Biochemist: The target is a RelE/ParE family type II toxin from Phenylobacterium sp. Its largely helical site mixes greasy side chains with glutamates, so how does a nanobody cover the former without burying the latter unpartnered?

The target sequence is MAYRFSRKAAEDLENLYLYGAATFGVARAELYVAGLVEALEFLSHFPMAARARPELGPATRGHPYRSHIIFYRPDGANIFIQRIRHGGEDWQTIDA

The starting nanobody is QVKLQQSGGGLVQPGGSLRLSCAASESALSASSVGWYRQAPGNQRELVATILGRVPEWYADSVKGRFTISRDNAKNTVYLQMNNLEPGDTAVYYCNLKTARPGLKRIDYWGQGTQVTVSS

This is the structural model for those sequences.
């Protein structure tokens, strides 16, 4: 794969899927995450596309996707997904 | 109540392959996160791989490129294909299924465990 998840980002994705499946149904949750995966693929090809967020960490960038924000950093030929946070959350720190 | 029945472990030489199976008693896989954990003697249980429905797989660095998680929703079964096995892969492997219900706490279900031993 052209991207890797931190342990915390993998948990973030698991939580948003389980919440979405329970709340809106499996079909909507799968579509939401499929679009998120498309965003990850895009970022892996254009790792500098998202806005730099140096206040959140060295080399950290944030890419909005629907109601979430994908926080990542470039990582050689790949990208490293640090967190996937809900846009309405207070994310003054990124600790992945 | 979901029950998870594991199979497929055993003794194998280094470089060999095994496929672990985890059969769920109900068709709950499509609404669930599924993972494989392992625990070697004297160590804490560690996450090896996870899969969310049809969407991205996550692998621990120690197994990436060698292990593949997959699921067959028609058979309510999750698999872990383990290739190029090393002595460090020796452990008891557990499958785990996580579900969520609106307004309720998450529920974790665990398989009974399956021994994998890699020894020449």
């Amino acid at each position: 794969m052209a991207y890797r998840f931190s342990r915390k980002a993998a948990e973030d994705l698991e939580n948003l899927y389980l919440y979405g499946a329970a709340t809106f149904g499996v079909a909507r949750a799968e579509l939401y995450v499929a679009g998120l995966v498309e965003a990850l693929e895009f970022l892996s090809h254009f790792p500098m596309a998202a806005r730099a967020r140096p206040e959140l960490g060295p080399a950290t960038r944030g890419h909005p996707y629907r109601s979430h924000i994908i926080f990542y950093r470039p990582d050689g030929a790949n990208i490293f997904i640090q967190r996937i946070r809900h846009g309405g959350e207070d994310w003054q720190t990124i600790d992945a | 109540q979901v029950k998870l029945q594991q199979s497929g472990g055993g003794l194998v030489q280094p470089g060999g392959s095994l496929r672990l199976s985890c059969a769920a008693s109900e068709s709950a896989l499509s609404a669930s996160s599924v993972g494989w954990y392992r625990q070697a003697p004297g160590n804490q249980r560690e996450l090896v791989a996870t899969i969310l429905g049809r969407v991205p797989e996550w692998y621990a660095d120690s197994v990436k490129g060698r292990f593949t998680i997959s699921r067959d929703n028609a058979k309510n079964t999750v698999y872990l294909q383990m290739n190029n096995l090393e002595p460090g892969d020796t452990a008891v492997y557990y499958c785990n299924l996580k579900t969520a219900r609106p307004g309720l706490k998450r529920i974790d279900y665990w398989g009974q465990g399956t021994q994998v031993t890699v020894s020449s």

Structural biologist: Every structure and binding outcome here is computed, not measured. Numbering is sequential, not by an antibody scheme. Initially, binder L52 in CDR2 rests on target L13, E14 and Y17, binder S33 in CDR1 hydrogen-bonds to E14, and CDR3 covers target L18.

Biochemist: Are the binder swaps S to V at position 30 and A to F at 100 likely to strengthen binding?

Structural biologist: No, they are predicted to be neutral. F100 adds target Y19 to its L18 contact, but V30 loses a backbone hydrogen bond to target Y17, perhaps cancelling the gain.

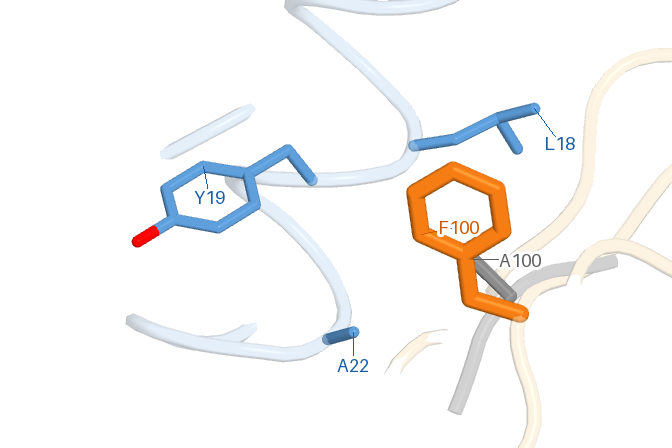
A to F at 100, old side chain gray and new orange, with target L18, Y19 and A22 in blue. Only one of the repeated predictions is pictured each time, with dashes for its possible hydrogen bonds; the text counts only contacts that most of the models share.

Biochemist: Would G to K at position 53 and P to G at 56 be worth keeping?

Structural biologist: Not especially; modelled binding hardly moves. K53 forms a salt bridge with target E30, while G56 gives up a faint touch on target V37.

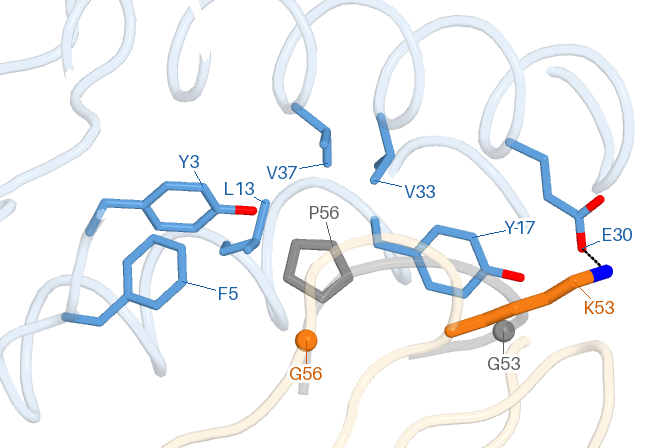
G to K at 53 and P to G at 56, near target E30 and V37.

Biochemist: How would you classify V to K at position 55, K to N at 98 and R to L at 106?

Structural biologist: Strongly affinity-reducing, by prediction. The original residues touch target V33, E14, N15 and L18. The variant cannot be placed reliably, so its contacts are unknown.

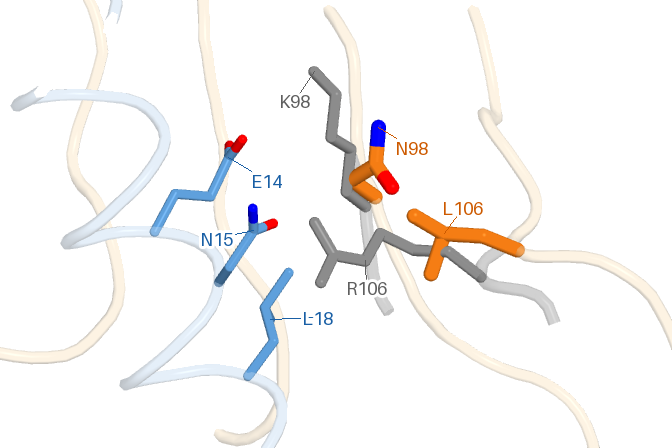
R to L at 106 and K to N at 98, overlaid on the earlier pose, near target E14, N15 and L18.

Biochemist: Should L to R at position 52, V to R at 55 and A to Y at 100 help?

Structural biologist: Probably not; computed binding is similar, though in a different pose. Both arginines hydrogen-bond to target N15, and Y100 moves to target F5 and L13. That says little about their fit in the original orientation.

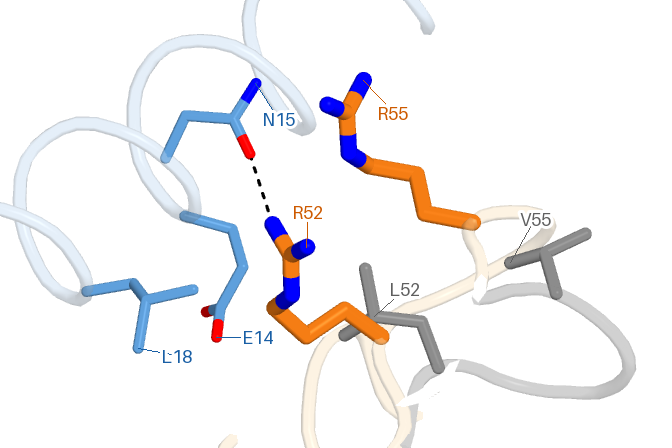
L to R at 52 and V to R at 55, old binder overlaid on the new pose, near target E14, N15 and L18.

Biochemist: Would you keep S to H at position 33, K to G at 98 and A to Q at 100?

Structural biologist: No, predicted binding falls steeply, and no dependable pose emerges. Binder S33 and K98 both meet target E14, so replacing them may strand that carboxylate.

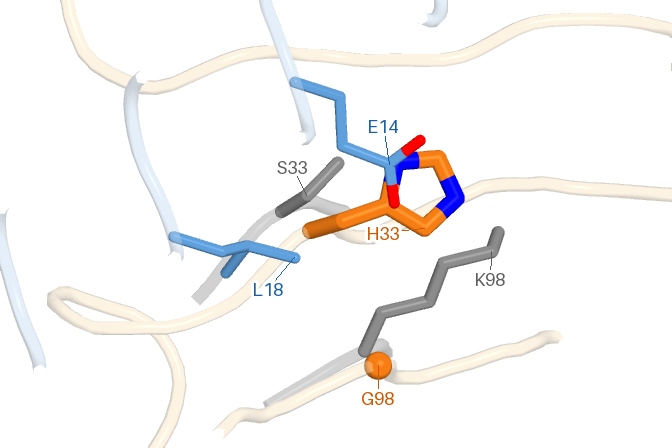
S to H at 33 and K to G at 98, beside target E14 and L18.

Biochemist: Where do S to A at position 32 and P to F at 56 fall?

Structural biologist: Strongly affinity-enhancing in the model, making this variant the incumbent. Residue 32 remains marginal. Where proline only grazes target V37, F56 lies against target F5 and L13, so burying that hydrophobic patch plausibly explains the pair's gain.

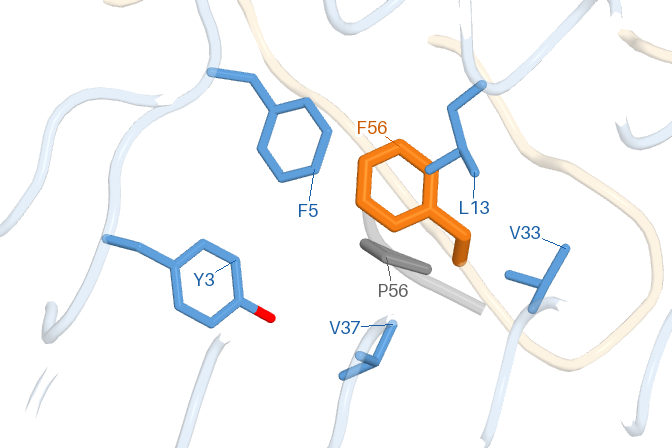
P to F at 56, among target F5, L13 and V37.

Biochemist: On that background, are S to I at position 30, V to K at 55 and F to M at 56 likely to tighten binding?

Structural biologist: No, it is expected to weaken greatly. I30 loses the bond to target Y17, K55 leaves target E30 and V33, and M56 trades target F5 and L13 for V33 and V37.

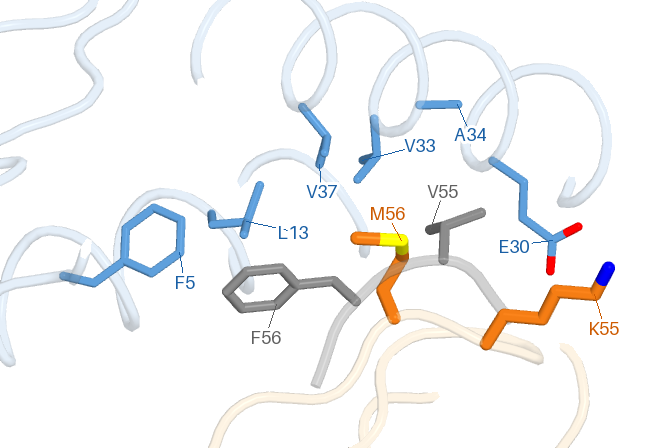
F to M at 56 and V to K at 55, with target F5, L13, V33 and V37.

Biochemist: Are S to G at position 33, L to R at 52 and F to Y at 56 worth adopting?

Structural biologist: No, computed binding drops sharply, without a trustworthy pose. Glycine removes the hydroxyl that meets target E14, and the other swaps may bring too much polarity near target L13.

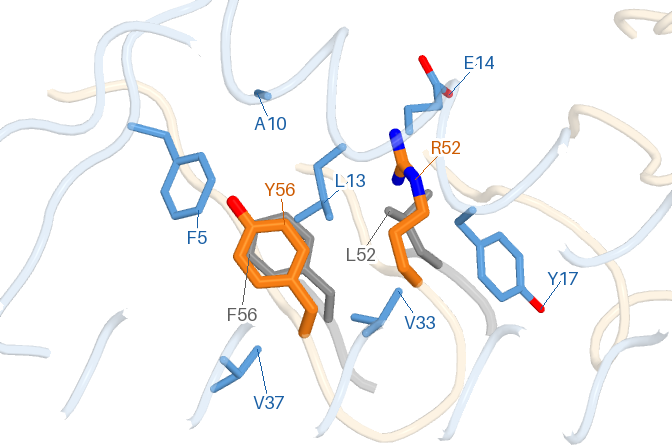
F to Y at 56 and L to R at 52, near target F5, L13 and Y17.

Biochemist: Classify A to H at position 32, T to G at 50 and P to G at 102.

Structural biologist: Affinity-reducing, as modelled. None of the new residues holds a contact, and proline's packing against target A22 disappears. Two glycines may also loosen the loops.

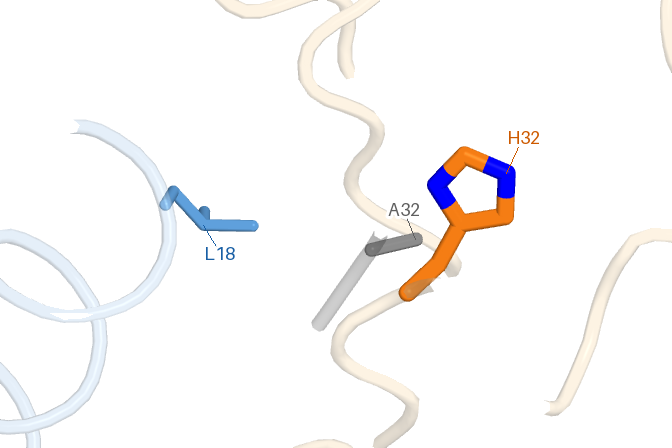
A to H at 32, beside target L18.

Biochemist: Might A to S at position 32, V to A at 34 and R to L at 106 strengthen binding?

Structural biologist: No, the prediction is neutral. L106 keeps target L18 but loses the salt bridge to E14, which gains a hydrogen bond from binder T50. Residue 34 makes no contact. Tolerating serine again at 32 suggests F56 drives the earlier gain.

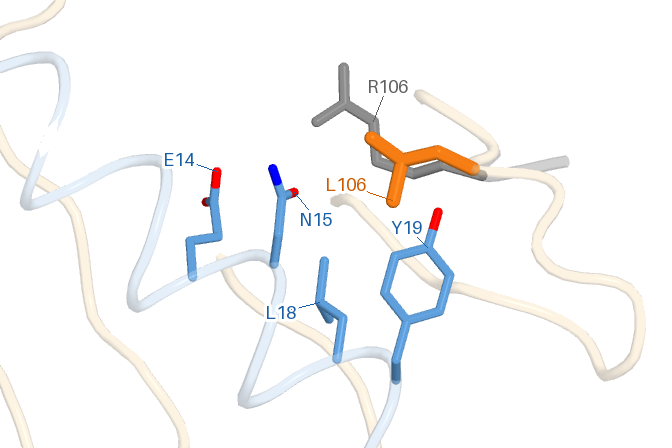
R to L at 106, near target E14, N15 and L18.

Biochemist: Would L to M at position 52, V to H at 55 and K to I at 98 earn a place?

Structural biologist: No, predicted binding declines. M52 keeps leucine's contacts and H55 hydrogen-bonds to target E30, but I98 exchanges a salt bridge with target E14 for packing against L18, possibly a poor trade.

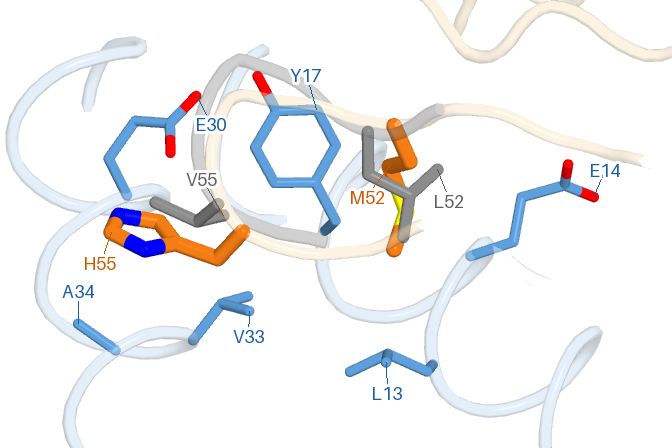
L to M at 52 and V to H at 55, with target L13, Y17 and E30.

Biochemist: Which class fits S to R at position 30 with F to P at 56?

Structural biologist: Affinity-reducing, by computation. R30 gains a salt bridge to target E30, but P56 abandons target F5 and L13, and binder K98 loses its salt bridge. The new charge pair apparently cannot compensate.

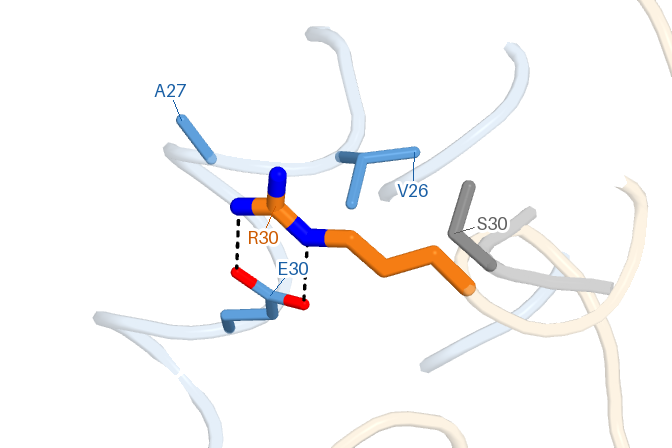
S to R at 30, near target V26 and E30.

Biochemist: Are A to G at position 31 and R to N at 54 likely to help?

Structural biologist: Yes, predicted binding improves, and both swaps join the incumbent. The contacts don't explain it: G31 skims the same residues, while N54 retains a backbone hydrogen bond to target E30 and loses the salt bridge.

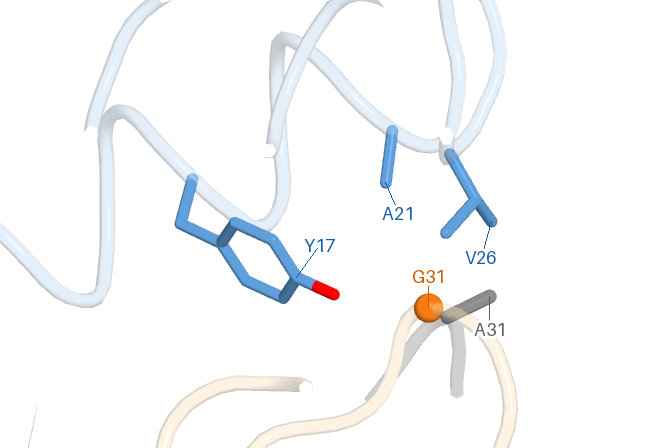
A to G at 31, beside target Y17, A21 and V26.

Biochemist: Would you adopt A to L at position 32, G to V at 53 and N to R at 54?

Structural biologist: No, modelled binding weakens. L32 and V53 add packing against target Y17, but R54 loses touch with target E30, and binder R106 loses its salt bridge. The extra bulk may shift the loops.

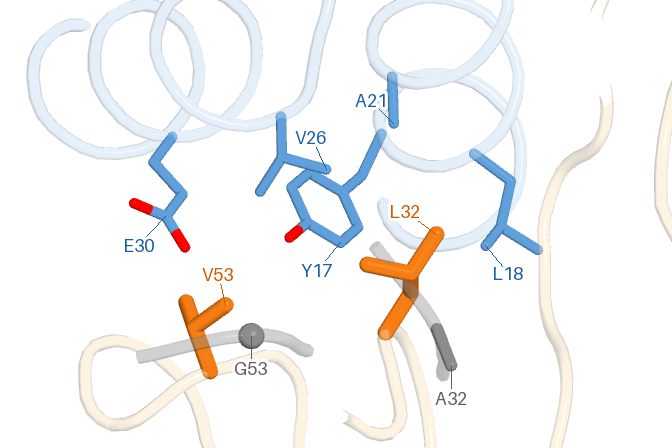
A to L at 32 and G to V at 53, with target Y17, L18 and V26.

Biochemist: How do you rate L to I at position 52, W to D at 58 and A to V at 100?

Structural biologist: Affinity-enhancing, by prediction, so all three carry forward. I52 preserves leucine's contacts, and V100 settles against target L18, Y19 and A22, where alanine scarcely reaches. D58 forfeits tryptophan's packing and its hydrogen bond to the backbone of target F5. Valine's coverage may outweigh that, but no swap is isolated.

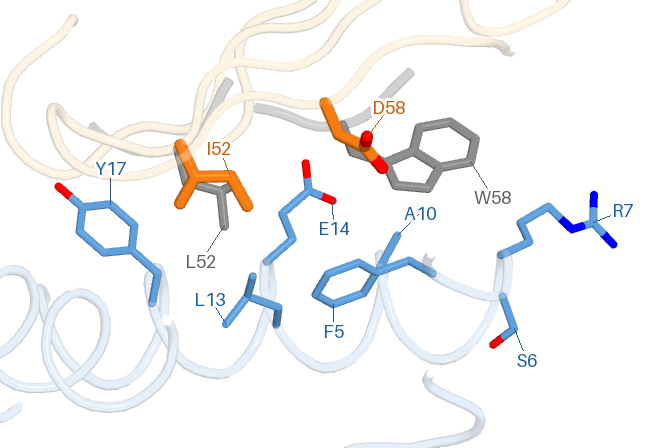
L to I at 52 and W to D at 58, near target F5, R7, L13 and Y17.

Biochemist: Should S to L at position 30, A to I at 32 and K to N at 98 tighten binding?

Structural biologist: No, little change is expected. L30 and I32 remain peripheral, and N98 only brushes target E14, so lysine seems dispensable in this setting.

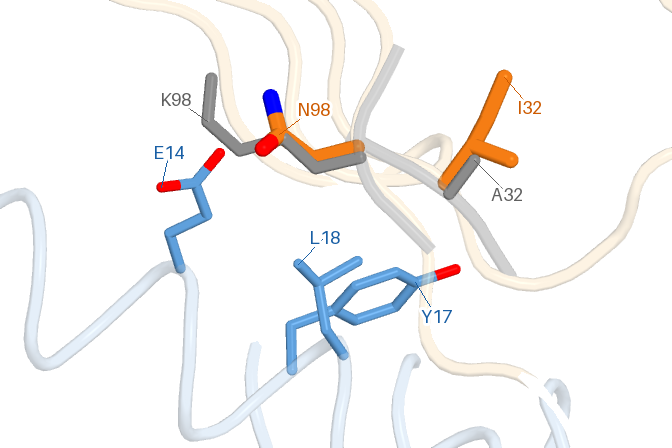
K to N at 98 and A to I at 32, beside target E14, Y17 and L18.

Biochemist: Are L to F at position 104 and R to K at 106 worth keeping?

Structural biologist: Not particularly; computed binding stays level. F104 extends from target Y19 to A22 and T23, while K106 keeps arginine's polar bonds to target E14 and N15 but loses L18.

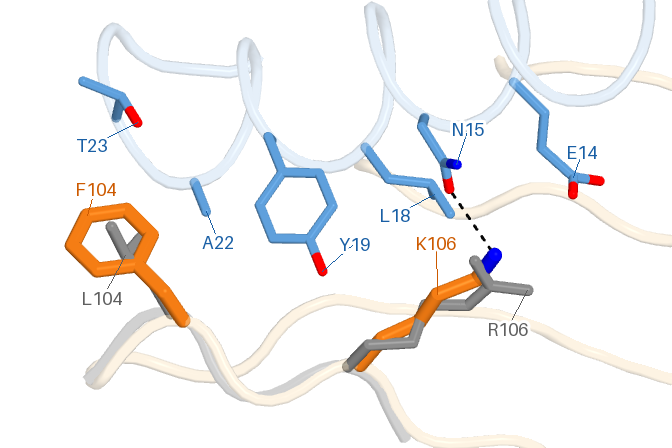
R to K at 106 and L to F at 104, with target E14, N15, Y19 and T23.

Biochemist: Which design comes out best?

Structural biologist: The incumbent carrying G31, A32, I52, N54, F56, D58 and V100. It is predicted to bind far better than the start, with a confidently modelled interface.

Its sequence is QVKLQQSGGGLVQPGGSLRLSCAASESALSGASVGWYRQAPGNQRELVATIIGNVFEDYADSVKGRFTISRDNAKNTVYLQMNNLEPGDTAVYYCNLKTVRPGLKRIDYWGQGTQVTVSS

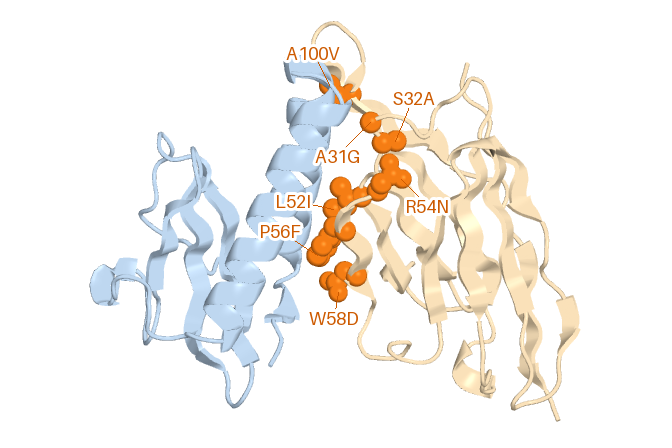
The final complex, target pale blue and binder pale orange, with changed side chains as orange spheres.

Biochemist: So what does this target want from a binder?

Structural biologist: The predictions favor hydrophobic coverage: phenylalanine at 56 against target F5 and L13, an aliphatic residue at 52 against L13 and Y17, and valines at 55 and 100 against V33 and the L18 patch. They also favor polar partners for the target's glutamates, with binder S33 and a cation at 106 meeting E14, and N54 meeting E30.

They disfavor combinations that replace F56, put positive charge at 52 or 55 in this pose, or strip several partners from target E14. Extra peripheral bulk or salt bridges bring no predicted gain. Because the swaps come in groups, each single-position preference remains an inference.